The binder covers a mostly helical surface on a BTB domain-containing protein from Triticinae, where nonpolar side chains lie among charged and polar ones. Structures and outcomes here are all computed, with binding judged from predicted interfaces and never measured.

Target sequence: AYGTDVSFTVHGETFPVNRAILAARSPVFKAELFGSMAEATMASITLHDITPSIFKRMLRFIYTDEFPTTEDNPSNEVLFDLLAAADRYALDRLKLMCAKKLWDNVSMDTVTDIQACADMYNCLELKDKCIDFIAKEKKNKEVSFFKNDSKKPTTSSG

Starting minibinder, 63 residues: VEELRRELEEVERAAAALKNQLENGPGDEEAQELGRKVLMKLYKEMVKLRMQIIDKEAEEANQ

A model of the two together, with the target as the first chain:
């Protein structure tokens, strides 16, 4: 409520914000909040393609420029959704932060989803790292498998 | 391997067509959101197919 001049409604939840702060951080919000007379005079704007939880995290980033961590490391699901929102609202630094955290969580169990996200949102460095990770992991697995397989029957003569 | 590469090409064509549709299609928010979800599933399938191709090629090389 401190200096707020518009409220966003997201799935029935309302978020009072400062037009100038959002516009300074996001070219998309700048166009929305200052590019149309109707939107410039509206007390409330409704958003449909974002959850309240992700919107709140995005606002925290906009106001603080810090990654919106609430507890421990956020789940990959949260990171995927936040990266998508960052892409939609042209928050390039938040998008990069999400990509870096996804890379920190990469494993053979997660790499498919992470690379797909990188493909979808054009995170080229993350995509390249995922491709390299897959190639290296499969090569290392083959070497380890053959070595372990040949050594496992060490008691075959006994 | 040839079957897997053919499947990959089919999924790649589907993904490219859908991406083009989303970029050039109507501004219907619900249709756009659904299309983005389908596109994500297609990208996941492409990654899986590429991984399967790597595995198959490695098996053939280790004969």
């Amino acid at each position: 409520a401190y200096g707020t001049d518009v409220s966003f409604t997201v799935h029935g939840e309302t978020f009072p914000v400062n037009r100038a702060i959002l516009a300074a951080r996001s070219p998309v919000f700048k166009a929305e909040l200052f590019g149309s007379m109707a939107e410039a005079t509206m007390a409330s704007i409704t958003l449909h393609d974002i959850t309240p939880s992700i919107f709140k995290r995005m606002l925290r980033f906009i106001y603080t420029d810090e990654f919106p961590t609430t507890e421990d490391n956020p789940s990959n699901e949260v990171l995927f959704d936040l990266l998508a929102a960052a892409d939609r609202y042209a928050l390039d630094r938040l998008k990069l932060m999400c990509a870096k955290k996804l890379w920190d969580n990469v494993s053979m169990d997660t790499v498919t989803d992470i690379q797909a996200c990188a493909d979808m949102y054009n995170c080229l460095e993350l995509k390249d790292k995922c491709i390299d990770f897959i190639a290296k992991e499969k090569k290392n697995k083959e070497v380890s498998f053959f070595k372990n397989d040949s050594k496992k029957p060490t008691t075959s003569s006994g | 391997v040839e079957e897997l590469r053919r499947e990959l090409e089919e999924v790649e064509r589907a993904a490219a067509a859908l991406k083009n549709q989303l970029e050039n299609g109507p501004g219907d928010e619900e249709a756009q959101e659904l299309g983005r979800k389908v596109l994500m599933k297609l990208y996941k399938e492409m990654v899986k197919l590429r991984m399967q191709i790597i595995d198959k090629e490695a098996e053939e090389a280790n004969q």

The binder's second helix lies along this surface. Near its beginning, E29 meets target D49 and R88. Further along, L39, M40 and Y43 gather around target M120, K44 pairs with target D113, and V47 rests on target T112 and Q115. Toward the end, M51, I54 and D55 meet target K138. This design is the first baseline.

## Mutant 1: R36I, M51F

Both swaps are on helix 2. R36 lies against target M120, close to the like charge of target R88, and M51 touches target I134 and K138. Predicted affinity after the pair stands far below the baseline's, and both are dropped. The binder cannot be placed reliably, so no contacts show which swap is responsible.

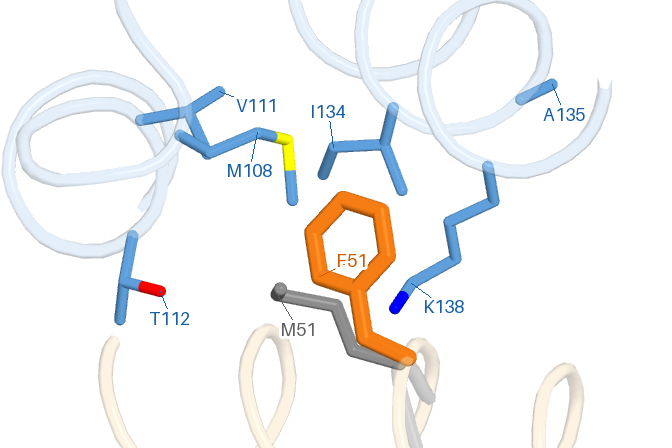
M51F laid onto the earlier design's pose near target I134 and K138, with the old side chain gray, the new one orange and target residues blue. Only one of the repeated predictions is pictured each time, with dashes for its possible hydrogen bonds; the discussion ignores those that don't recur across predictions.

## Mutant 2: E29R, A58I

E29 forms a salt bridge with target R88 but also sits against acidic target D49. A58, at the other end of helix 2, has no lasting contact. Against the baseline, the swaps raise predicted affinity, and both carry forward.

R29 now rests on target H48, and I58 on target K138 and E142. Binder N62 gains a hydrogen bond to target E142, and binder R36 is no longer near target R88. Less charge repulsion and more packing could each contribute.

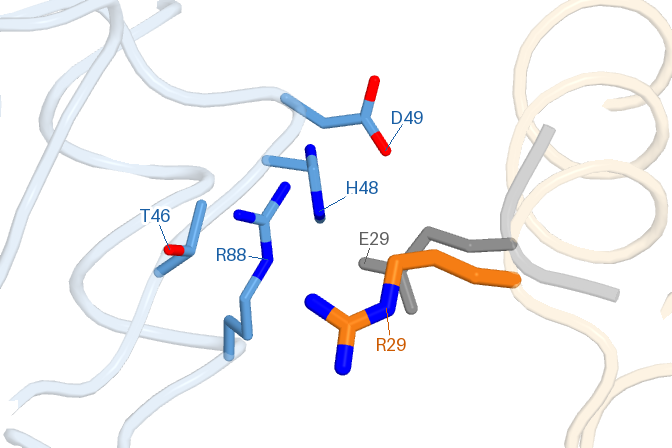
E29R beside target H48, D49 and R88.

## Mutant 3: K44R, M51F

Midway along helix 2, K44 pairs with target D113 and touches target T112 and A116. M51 lies on target I134 and K138. Set against the baseline, this mutant is predicted to bind far worse and is discarded. No dependable binding arrangement emerges. M51F is shared with mutant 1, which casts suspicion on the rigid ring without clearing K44R.

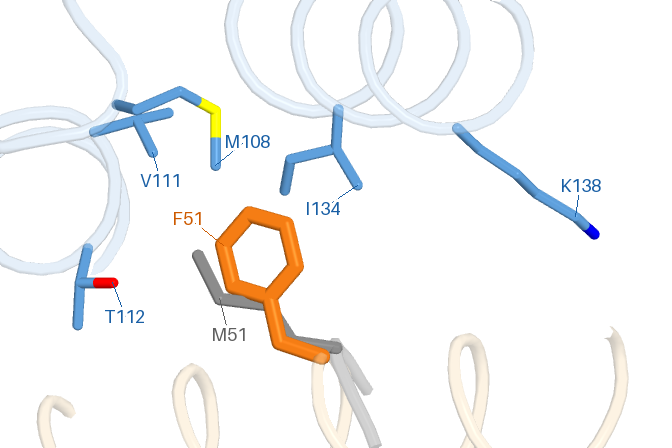
M51F among target M108, I134 and K138.

## Mutant 4: K19R, V47L

K19, on helix 1, grazes target N122, while V47 sits on target T112 and Q115. Computed affinity after these swaps falls far below the baseline's, and neither is kept. The complex is too uncertain to read contacts from. V47 is the more central residue, so leucine's longer reach may disturb a close fit between the helices.

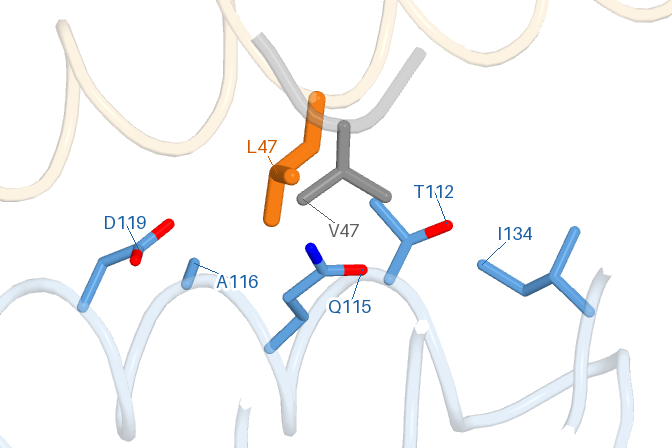
V47L facing target T112, Q115 and A116.

## Mutant 5: R13A, M51K

R13, on helix 1, has no regular partner on the target, whereas M51 touches target I134 and K138. The swaps sharply lower predicted affinity, leaving the baseline unchanged. A13 also makes no steady contact. K51 keeps target I134 and hydrogen-bonds to target T112 but loses target K138. A positive charge probably suits this partly nonpolar site, flanked by a lysine, less well than methionine does.

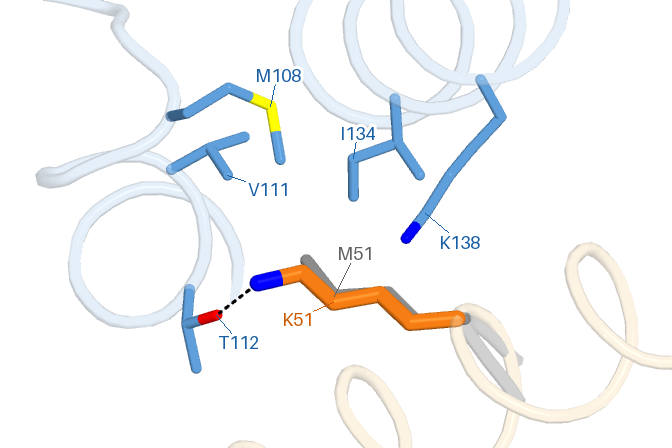
M51K near target T112, I134 and K138.

## Mutant 6: E12K, K19R

Both swaps are on helix 1, where E12 makes no consistent contact and K19 just reaches target N122. Compared with the baseline, the mutant is predicted to bind better, and it takes over.

R19 hydrogen-bonds to the backbone of target M120, and binder R29 adds contact with target D49. K12 stays off the interface. Arginine's long, hydrogen-donating side chain is a plausible cause, though the charge reversal at 12 may also matter. The result points to V47L as the likelier problem in mutant 4.

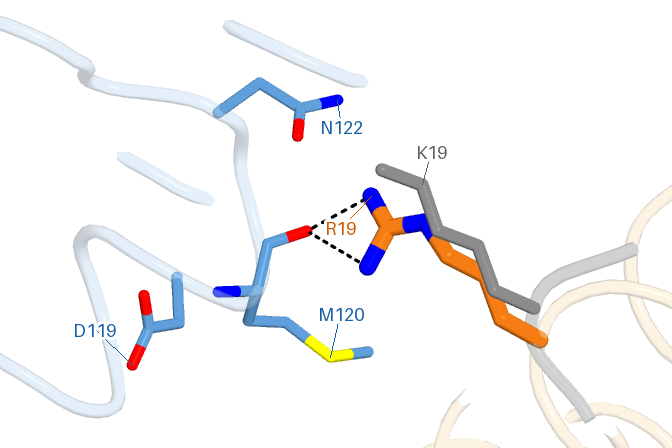
K19R beside target D119, M120 and N122.

## Mutant 7: R29H, E33R

Early in helix 2, R29 lies on target loop residues H48 and D49, and E33 holds its negative charge near that same aspartate. Expected affinity after the swaps is about level with the baseline's, so neither is adopted. H29 keeps only target H48, and R33 brushes target D49. Relieved repulsion may offset lost packing, or both may matter little.

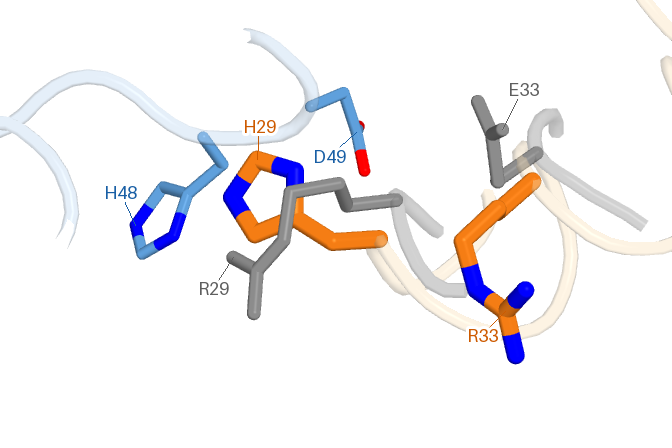
R29H and E33R by target H48 and D49.

## Mutant 8: V47P, I58Q

V47 rests on target T112 and Q115, and I58 on target K138. Relative to the baseline, the pair greatly lowers modelled affinity and is dropped. The binder has no trustworthy placement. Proline lacks the backbone NH that a helix needs and may distort helix 2 in mid-interface, although I58Q could add to the loss.

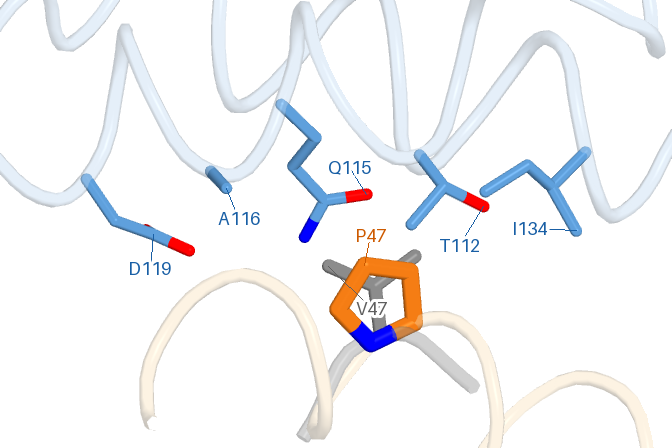
V47P laid onto the earlier design's pose, near target T112, Q115 and A116.

## Mutant 9: R36M, N62R

R36 leans on target M120, and N62, near the binder's C-terminus, lightly touches target E142. Weighed against the baseline, this mutant's computed binding is far worse, and it is set aside. M36 still meets target M120 and R62 reaches target F145 and F146, while binder M51 loses the contact it has with target M108 in the baseline. These changes do not readily explain so large a drop.

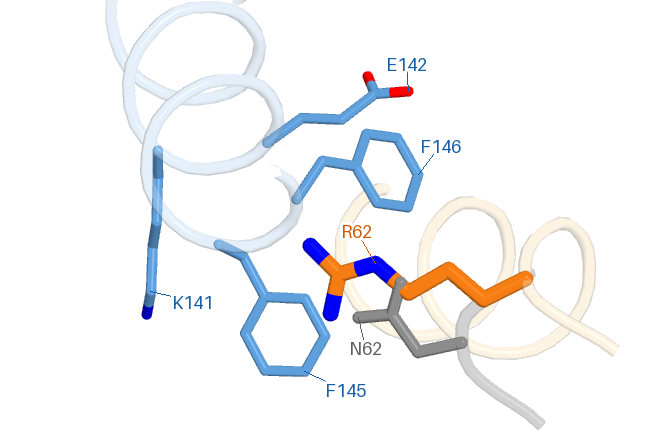
N62R near target E142, F145 and F146.

## Mutant 10: R36M, K48Q

R36 touches target M120, and binder K48, further along helix 2, touches target T112. Predicted affinity after these swaps stands below that of the baseline, which stays. Both new residues keep those partners, and Q48 adds a hydrogen bond to target T112, yet binder M51 again loses target M108. R36M is common to this loss and the previous one, hinting that arginine offers more than packing, but it is not tested alone.

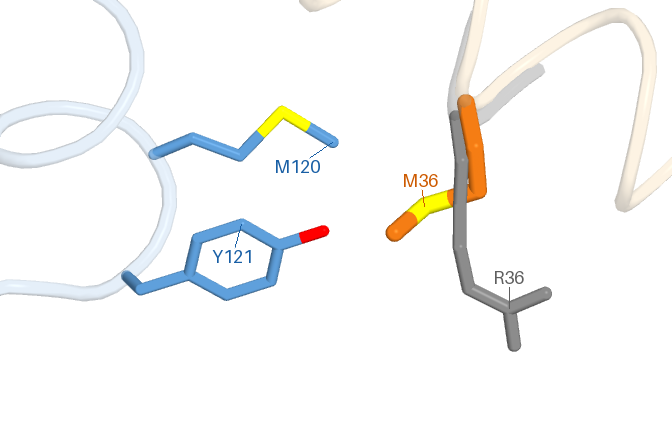
R36M beside target M120 and Y121.

## Mutant 11: R29Q, M51W

R29 contacts target H48 and D49, and M51 nestles among target M108, I134 and K138. The swaps steeply lower expected affinity from baseline and are discarded.

Q29 retains only target H48. W51 hydrogen-bonds to target Q115 and spreads over target I131, I134, A135 and K138. Elsewhere, binder R36 leaves target M120 for a salt bridge with target D49, close to the like charge of target R88, and binder K44 loses target T112. The bulky ring may shift the whole helix, costing more than its new contacts return.

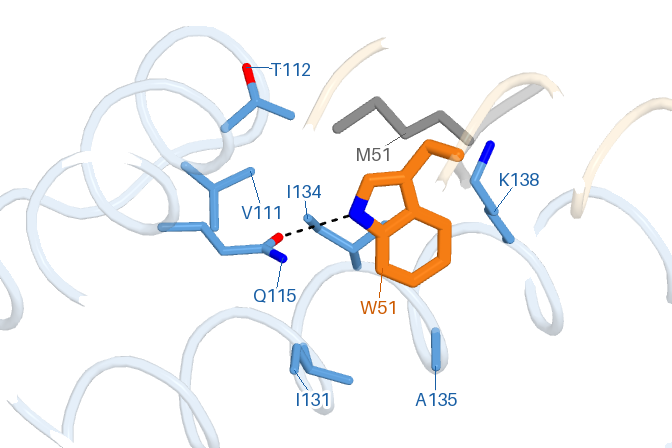
M51W among target Q115, I131, I134, A135 and K138.

## Mutant 12: M40W, M51D

M40 covers target A116, C117 and M120, and M51 covers target M108, I134 and K138. Judged against the baseline, predicted binding is far worse, and neither swap stays. No reliable complex is obtained. Tryptophan may crowd the first patch, while aspartate would bring a short, charged side chain into the second. Either might be enough.

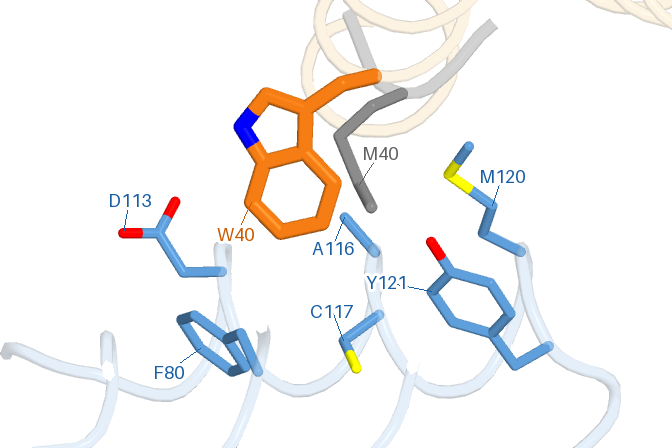
M40W facing target A116, C117, M120 and Y121.

## Mutant 13: R19Y, K44H

R19 hydrogen-bonds to the backbone of target M120. K44 forms a salt bridge with target D113 and touches target T112 and A116. Modelled affinity after the pair sits far below the baseline's, so both are dropped.

Y19 has no steady contact. H44 keeps target A116 but loses target T112 and trades the salt bridge for a hydrogen bond. Binder R29 and M51 also lose target D49 and M108, respectively. Rings probably substitute poorly for these long, positive side chains.

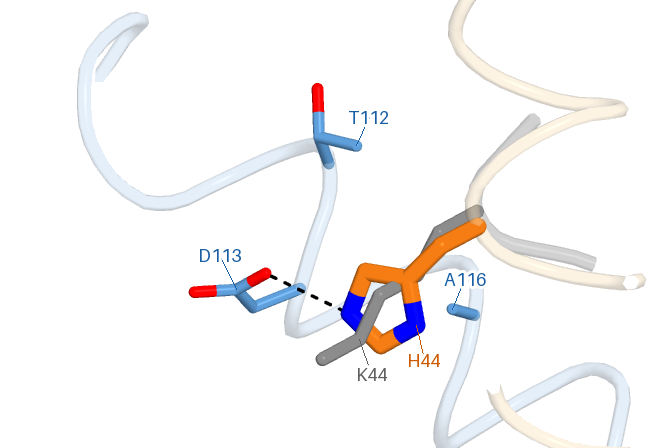
K44H beside target T112, D113 and A116.

## Mutant 14: K44L, I54Q

K44 pairs with target D113, and I54, later in helix 2, lies along target K138. Against the baseline, these swaps cut predicted affinity heavily and are not retained. The binder's position is uncertain. Leucine cannot form the salt bridge, and glutamine offers less nonpolar surface to the target lysine's carbon chain, so both are plausible causes.

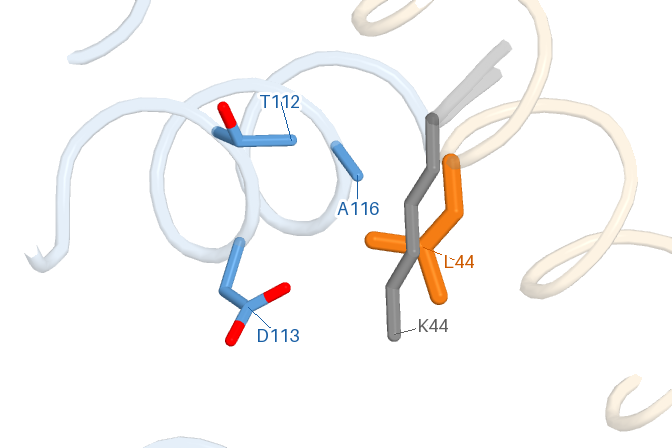
K44L near target T112, D113 and A116.

## Mutant 15: L34Q, R50Y

On helix 2, L34 has no persistent contact and R50 only skims target Q115. Compared with the baseline, this mutant's computed binding is better, and both swaps carry forward.

Y50 lies against target I131 and I134 and hydrogen-bonds to the backbone of the former. Binder I54 gains target A135, while Q34 stays off the interface. A neutral residue at 50 that engages the target more firmly may explain the gain, though L34Q could share the credit.

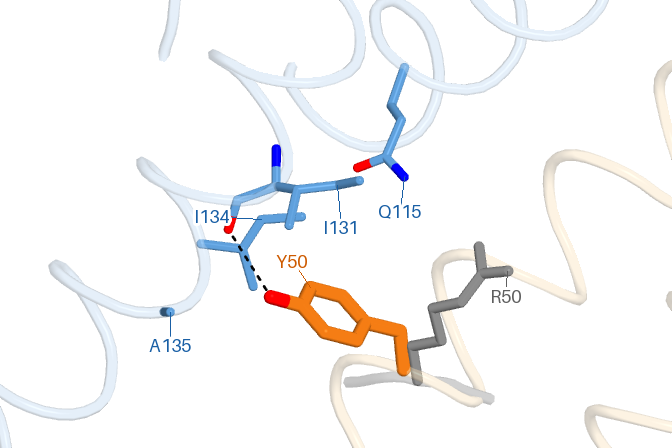
R50Y among target Q115, I131, I134 and A135.

## Mutant 16: E10A, Y50Q

E10, on helix 1, lacks a steady partner, and Y50 engages target I131 and I134. Predicted affinity after the swaps is roughly level with that of the baseline, which is kept. A10 finds no partner either, and Q50 hydrogen-bonds to target Q115. The aromatic ring therefore seems dispensable if another neutral hydrogen-bonding group takes its place.

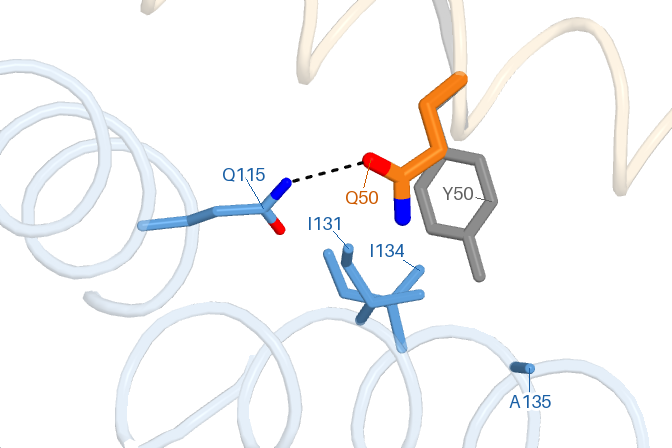
Y50Q near target Q115, I131 and I134.

## Mutant 17: R13V, M46Q

Neither R13 on helix 1 nor M46 on helix 2 consistently touches the target. The swaps keep expected affinity near baseline and are not carried forward. V13 remains out of contact and Q46 just grazes target D119, suggesting that both positions are peripheral.

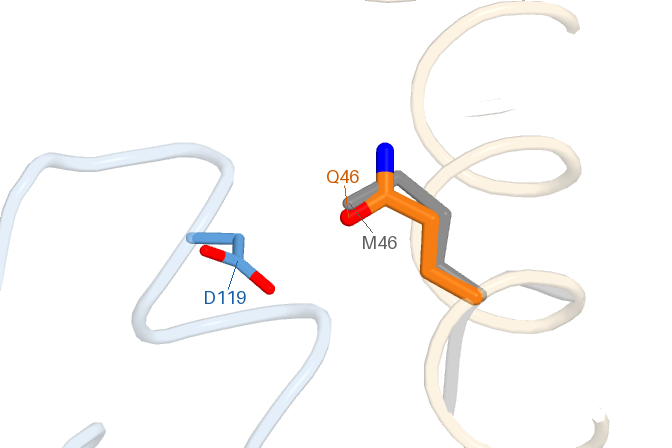
M46Q beside target D119.

## The resulting design

The best design overall is mutant 15, which carries E12K, K19R, E29R, L34Q, R50Y and A58I. Its interface is modelled with confidence, and it is predicted to bind far better than the start.

Final sequence: VEELRRELEEVKRAAAALRNQLENGPGDREAQEQGRKVLMKLYKEMVKLYMQIIDKEIEEANQ

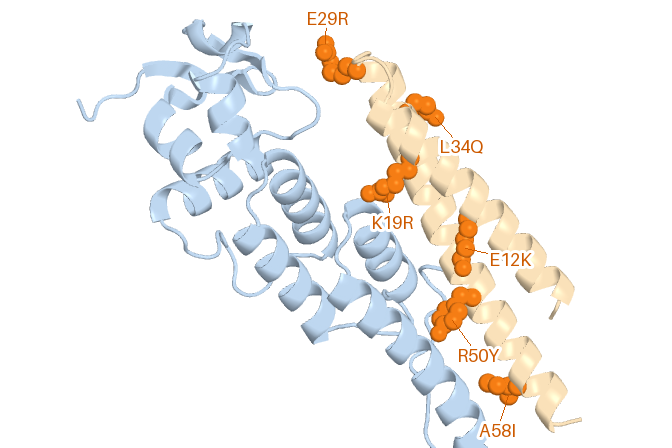
The final complex, with the target pale blue, the binder pale orange and side chains that differ from the start as orange spheres.

## What the target wants

Every swap comes paired with another, so preferences at single positions are inferences. The predictions favor a long helix with closely fitting, largely nonpolar side chains: binder L39, M40 and Y43 around target M120, V47 on target T112 and Q115, and flexible M51 among target M108, I134 and K138. Binder I54 and I58 extend this strip along target K138.

Around that core, the favored designs keep salt bridges from binder K44 to target D113 and from binder D55 to target K138. Arginine suits binder position 19, where it reaches the backbone of target M120, and appears preferable to methionine at 36. Binder position 29 seems best without a negative charge beside target D49, and position 50 with a neutral hydrogen-bonding residue such as tyrosine or glutamine.

The predictions disfavor mutants with aromatic or charged residues at binder position 51, leucine or proline at 47, tryptophan at 40, or any tested replacement of K44. They favor preserving the central fit and adding contacts at its edges.